# Antibody Fv substitutions against an Aeromonadales endonuclease

Target, an endonuclease from Aeromonadales: MATSSFNTAKPTWYLYLVRCVDGSLYAGISLDPQRRCHEHNQQRSRASRYVWARRPAQLVWNKPVASHSEALKLEIKLKRLSKAQKEQLIIEDKVWTTFYAPLKTAP

Starting Fv (heavy chain H: and light chain L:, each numbered sequentially): VH: EVQLVESGGGLVQPGGSLRLSCAASGLTFNNDLKRWVRQAPGKGLEWVSLIFFDGRTTYADSVKGRFIISRHNSKNILYLQMNSLRAEDTAVYFCARQSLKTMRDVWGQGTAVTVSA VL: DIQLTQSPSFLSASVGDRVTITCRASQGIRDGLAWYQQKPGRAPKLLIYASDILQSGVPSRFSGSGSGTVFTLTISSLQPEDFATYYCQQAGGGTMTFGQGTKLEIK

A model of the two together, with the target as the first chain:
């Protein structure tokens, strides 16, 4: 009886935003944003201090990125966005495309 | 367009009970904050209770142990069971729902509760 | 619990005036402050969340500022429909608190 092969896929890193109960947004990176959001809400020792103090929080946006190294760079960029710019990322997919793709070649 | 309609208010004696309902019509939010806020005649807004999308509940100290917030997700109804009512619970009770994704905030028009002998 | 104190409690102004309402929190809440407008006999309406993010459909003459413990709501050119009571609100630790309100009246 044949079994399917098990694939070892490279981990996919995600950039994510969670919305806290006070309306603020918290940015991070994770291999599993849903699990990370659960940790923020349920596990003080694993949670961000910021999110724990403002729980419950909801995952409202995430995007896959090419590597851990890229995730780290994009996390810095995401955290520097204004609150209004983060709100636009949640609403409009084209804002993500602009944010992610073209910044490698700025003159 | 989302509309919220509260019901179940009325006149009740001290020590009595009421259950308020808040029915949503139109599009509903996934994963929202649901809450009750009250306003005594001529006074400011006072938060009463909150239920989060994962079922956790919190209450103002003034109502802890007496009021129970709950919901029926498939019917899109939010409830407030009010027990051991006191004169100071006299107020208009509003329900409100907020999408955490978009922060769109929707309120009902309120239902009046009067607690008097 | 976090207490919110608004000033002034009453404000008398004319159409066209610039008005500012202040909200002070008893402890730091970063930018986790919202502003609501309420007219007599009506439900409150959210104007601003996260200190300075204008809610969709709210006129641009409304603006918010502040962080930490001191926050302001500004109406840059008062209109007849702006005469109302204004409340600040915070959420944290699973609770919510409103300020006592500021009644804005026509002069």

All structures and changes in binding described here were computed, and none was measured.

## L:G92D

L:G92 in CDR-L3, which grazed target V21 and A53, became aspartate. The mutant underperformed the starting design in silico. It could not be placed reliably on the target, so contacts offered no explanation.

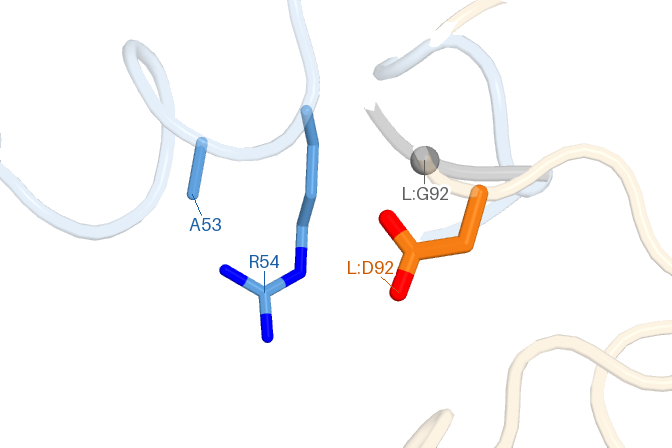
L:G92D beside target A53 and R54, with the old side chain gray, the new one orange and target residues blue. Only one of the repeated predictions is pictured each time, with dashes for its possible hydrogen bonds; the discussion ignores those that don't recur across predictions.

## H:F53N, L:D31E and L:Y49P

Before these substitutions, H:F53 rested against target Q58, L:D31 formed a salt bridge with K83, and framework L:Y49 hydrogen-bonded to E87. The combination was predicted to diminish binding. No dependable complex emerged, and no single substitution could be blamed.

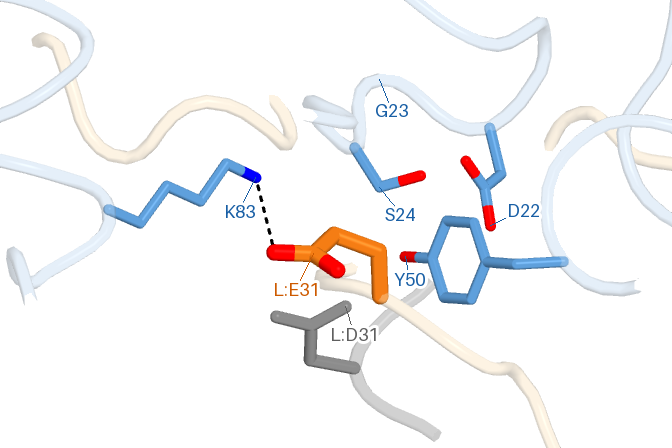
L:D31E with target D22, Y50 and K83.

## H:M103Q

Glutamine replaced H:M103, a CDR-H3 residue lying against target R19 and G23. Predicted binding declined. The new contacts were uncertain, but a polar amide may suit this patch less than methionine's nonpolar chain.

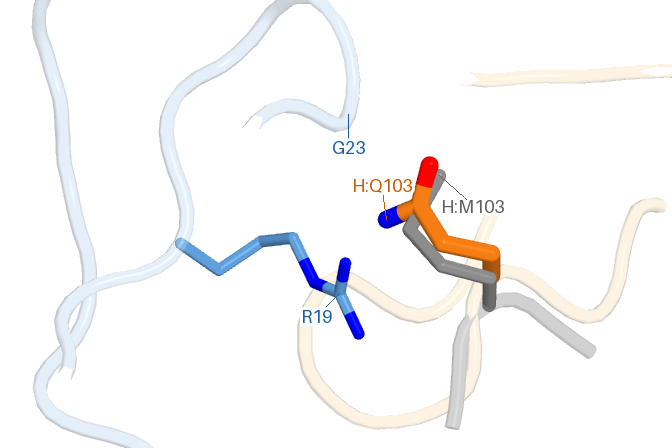
H:M103Q with target R19 and G23.

## H:T58F

H:T58 in CDR-H2, which had no consistent target contact, became phenylalanine. This mutant outperformed the start in silico and became the running best. The ring settled against target P56, while L:I53 lost contact with A84. Aromatic rings pair well with proline, which probably explained the gain.

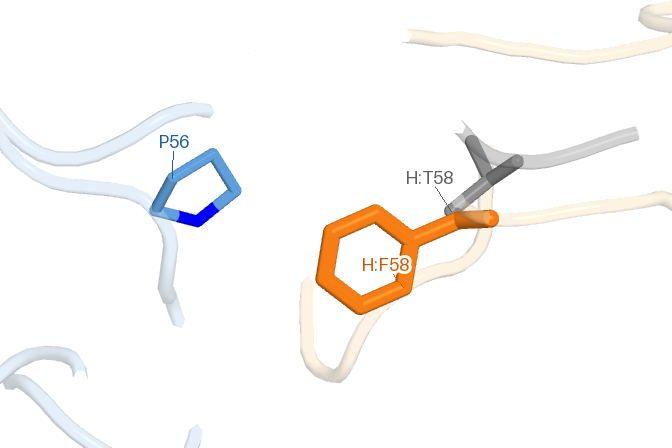
H:T58F with target P56.

## H:N31D, H:L33W and H:K101A

In the running best, CDR-H1 residue H:N31 brushed target Q58 and H:L33 contacted V21, while H:K101 in CDR-H3 leaned on V60. Substituting all three lowered predicted binding. H:D31 made a backbone hydrogen bond with Q58 and H:W33 still met V21, but H:A101 only skimmed R19, V60 and I90. Losing lysine's long chain may have contributed, though this was not isolated.

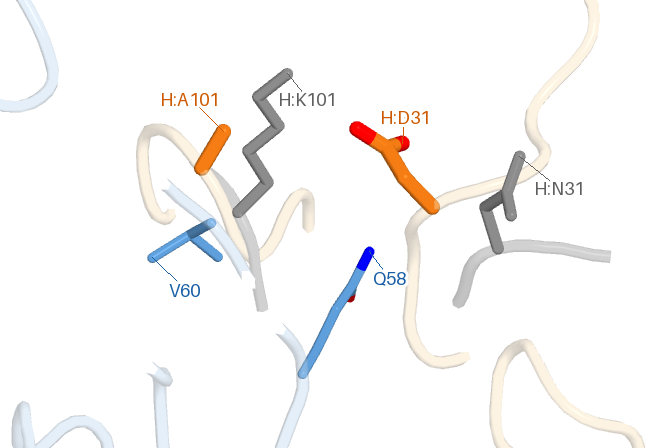
H:K101A and H:N31D with target Q58 and V60.

## H:F52Y, H:R56S and L:D52W

In CDR-H2, H:F52 covered target P56 and A57, and H:R56 hydrogen-bonded to the N41 backbone near R55. In CDR-L2, L:D52 formed a salt bridge with K83. The triple mutant underperformed the running best in silico.

H:Y52 added hydrogen bonds to the A57 and Q58 backbone, H:S56 to Q42, and L:G94 to the R55 backbone. However, L:W52 found no stable partner and L:A50 lost its backbone bond to K83. The added bonds evidently did not offset the combination's costs.

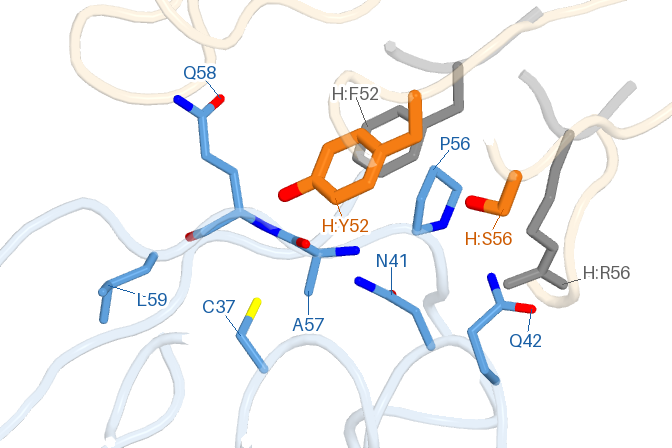
H:F52Y and H:R56S with target N41, Q42, P56, A57 and Q58.

## H:R56S and L:G32H

Serine replaced H:R56, the partner of target N41, and histidine replaced L:G32, a CDR-L1 residue lightly touching D22. Predicted binding fell sharply, and the binding geometry was unresolved. Histidine may have crowded D22, but its effect could not be separated from the serine's.

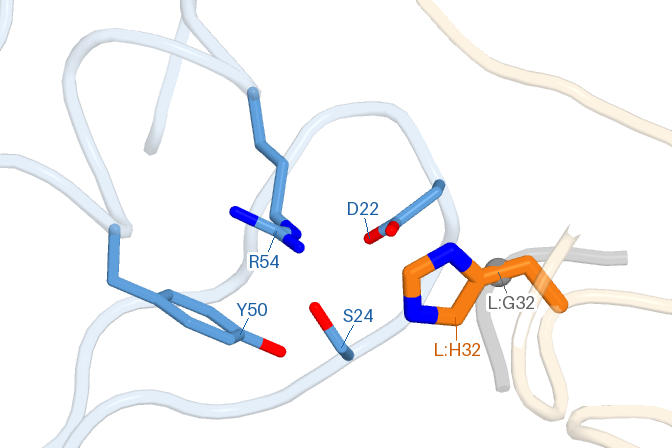
L:G32H with target D22, S24, Y50 and R54.

## H:F52L

Leucine replaced the H:F52 ring that spanned target P56 and A57. In silico, the mutant underperformed the running best by a wide margin. Leucine retained only P56, and H:R56 lost its bond to the N41 backbone. The broad ring probably both covered this surface and helped position its loop.

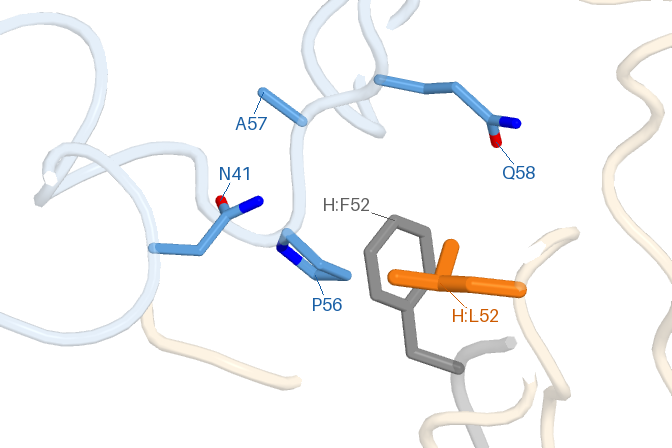
H:F52L with target N41, P56, A57 and Q58.

## H:L100D

H:L100 in CDR-H3, which lay against target R19 and Q58 and made a backbone hydrogen bond with R19, became aspartate. The substitution was predicted to diminish binding. Aspartate kept the bond and contacted Q58 and V60, but no longer nestled against R19. Nonpolar contact with that arginine seemed more useful than an opposite charge.

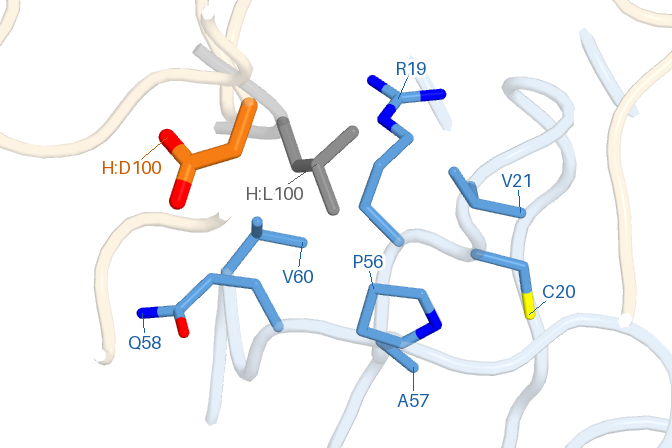
H:L100D with target R19, Q58 and V60.

## L:Y49N

Asparagine replaced framework L:Y49, which in the running best made only glancing contact with target R19, G23 and E87. A large drop in predicted binding followed, with no trustworthy placement of the Fv. Such light contacts did not explain the drop, although the ring may have supported neighbouring loops.

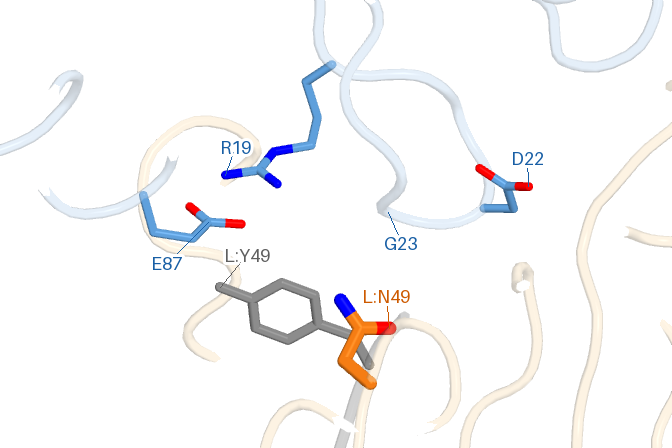
L:Y49N with target R19, G23 and E87.

## H:R56I, L:G32S and L:M96A

Beforehand, H:R56 bonded to the target N41 backbone, L:G32 grazed D22, and L:M96 in CDR-L3 just reached V21. Together the substitutions underperformed the running best in silico. L:S32 gained a hydrogen bond to D22, but H:I56 merely brushed Q42, and both L:A96 and L:A91 lost V21. Uncovering that valine may have outweighed the new bond.

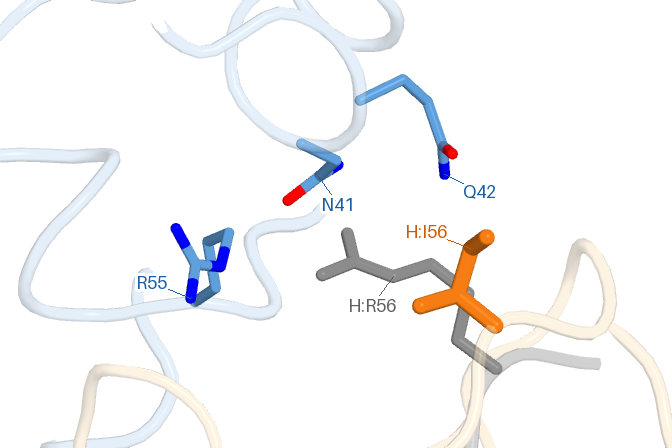
H:R56I with target N41, Q42 and R55.

## L:D52G

Glycine replaced L:D52, the CDR-L2 salt-bridge partner of target K83. The substitution was predicted to boost binding and joined H:T58F in the running best. Glycine made no lasting contact, so the contacts did not explain the gain. With L:D31 also near K83, a second carboxylate may not have repaid the cost of shedding water.

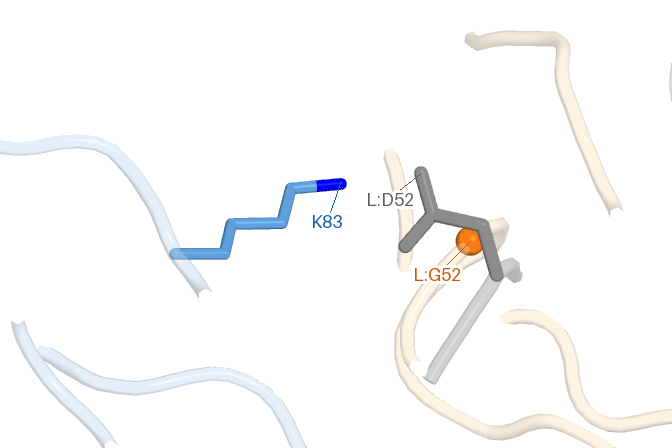
L:D52G with target K83.

## H:L100M and L:G93N

H:L100 lay against target R19 and Q58, while L:G93 in CDR-L3 made backbone-to-backbone hydrogen bonds with A53 and R55. The double mutant outperformed the running best in silico and replaced it.

Methionine preserved leucine's contacts. Asparagine kept both backbone bonds, fitted against A53 and added a hydrogen bond to R55, whose backbone also gained a bond with L:G94. L:D31 lost some contact with K83. A closer CDR-L3 fit was a plausible cause, but neither substitution was tested alone.

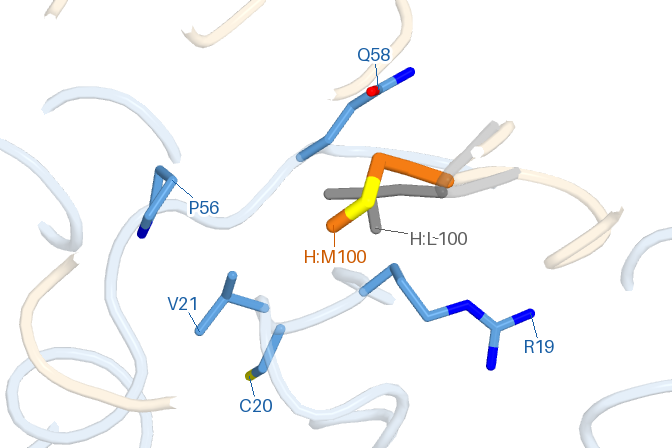
H:L100M with target R19, C20 and Q58.

## H:F53R, H:T102D and L:G92F

H:F53 in CDR-H2 contacted target Q58, H:T102 in CDR-H3 grazed R19, and L:G92 skimmed V21 and A53 through R55. Predicted binding rose, and all three substitutions entered the running best.

H:R53 kept Q58 and H:D102 still only grazed R19, while L:F92 lay against A53 and R54. L:I53 regained A84, although L:N93 lost its bonds to R55 and H:F52 lost A57. The ring may have supplied nonpolar contact that aspartate at L:92 could not, but the credit belonged to the combination.

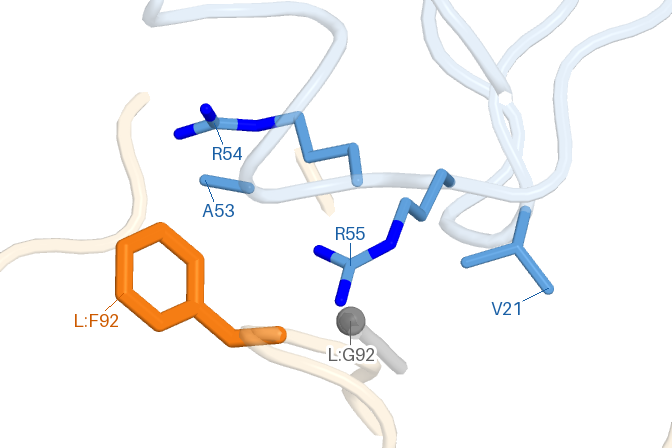
L:G92F with target V21, A53, R54 and R55.

## H:R56K

Lysine replaced H:R56, which now hydrogen-bonded to target N41 and contacted Q42, close to positively charged R55. Predicted binding was essentially unchanged, and arginine stayed. Lysine held no persistent contact, suggesting that arginine's bonds added little or were offset by charge repulsion.

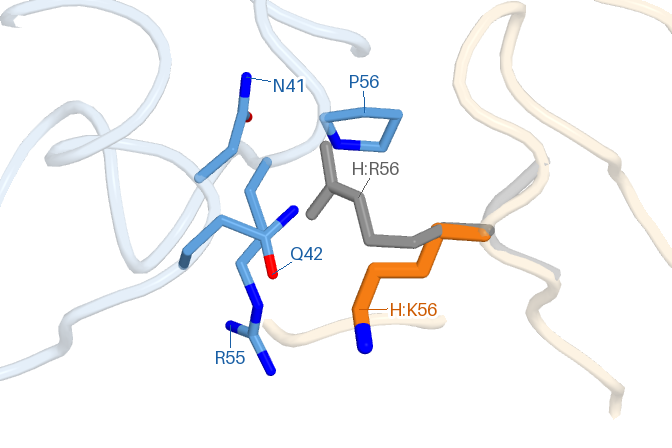
H:R56K with target N41, Q42 and R55.

## L:G52S

L:G52, in marginal contact with target K83, became serine. The mutant roughly matched the running best in silico, and glycine was retained. Serine hydrogen-bonded to K83, perhaps gaining little over bonding to water.

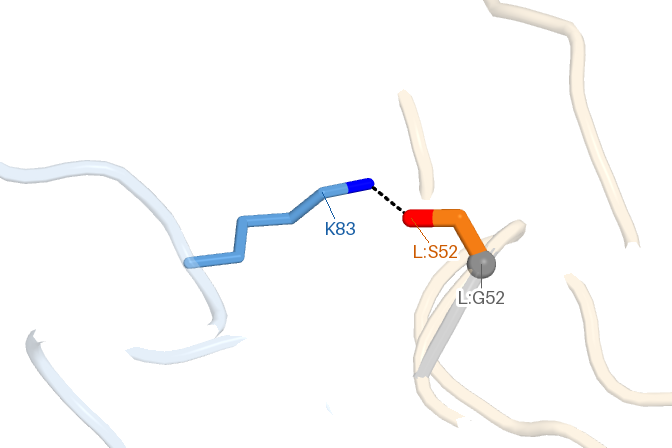
L:G52S with target K83.

## The overall best design

The overall best carried H:F53R, H:T58F, H:L100M, H:T102D, L:D52G, L:G92F and L:G93N. It far outperformed the start in silico, with a confidently modelled interface.

Final sequence: VH: EVQLVESGGGLVQPGGSLRLSCAASGLTFNNDLKRWVRQAPGKGLEWVSLIFRDGRTFYADSVKGRFIISRHNSKNILYLQMNSLRAEDTAVYFCARQSMKDMRDVWGQGTAVTVSA VL: DIQLTQSPSFLSASVGDRVTITCRASQGIRDGLAWYQQKPGRAPKLLIYASGILQSGVPSRFSGSGSGTVFTLTISSLQPEDFATYYCQQAFNGTMTFGQGTKLEIK

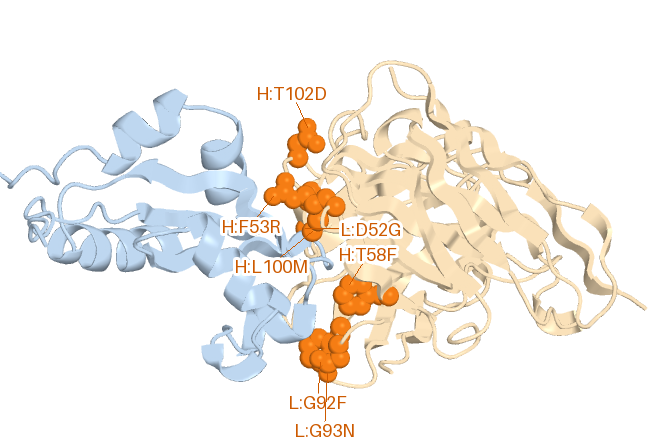
The whole final complex, with the target pale blue, the binder pale orange and side chains differing from the start as orange spheres.

## What the predictions favored

The clearest preference was for aromatic rings around target P56: phenylalanine beat threonine at H:58 and far surpassed leucine at H:52. Around target R19, the predictions favored long nonpolar side chains, leucine or methionine at H:100 and methionine at H:103, alongside backbone hydrogen bonds from H:100 and H:101.

On the light chain, they favored tyrosine at L:49, facing target E87, and glycine or serine at L:52, leaving K83 to L:D31 and the L:A50 backbone. L:A91 covered target V21 and D22. L:F92 and L:N93 fitted the helix at A53, though their support came only from combined substitutions.

Choices to avoid were aspartate at H:100, L:52 or L:92, glutamine at H:103, and removing the ring at H:52 or L:49. Larger residues at L:32 and uncharged ones at H:56 appeared only in underperforming combinations, so they remained suspect. An extra hydrogen bond or salt bridge was not a reliable sign of stronger predicted binding.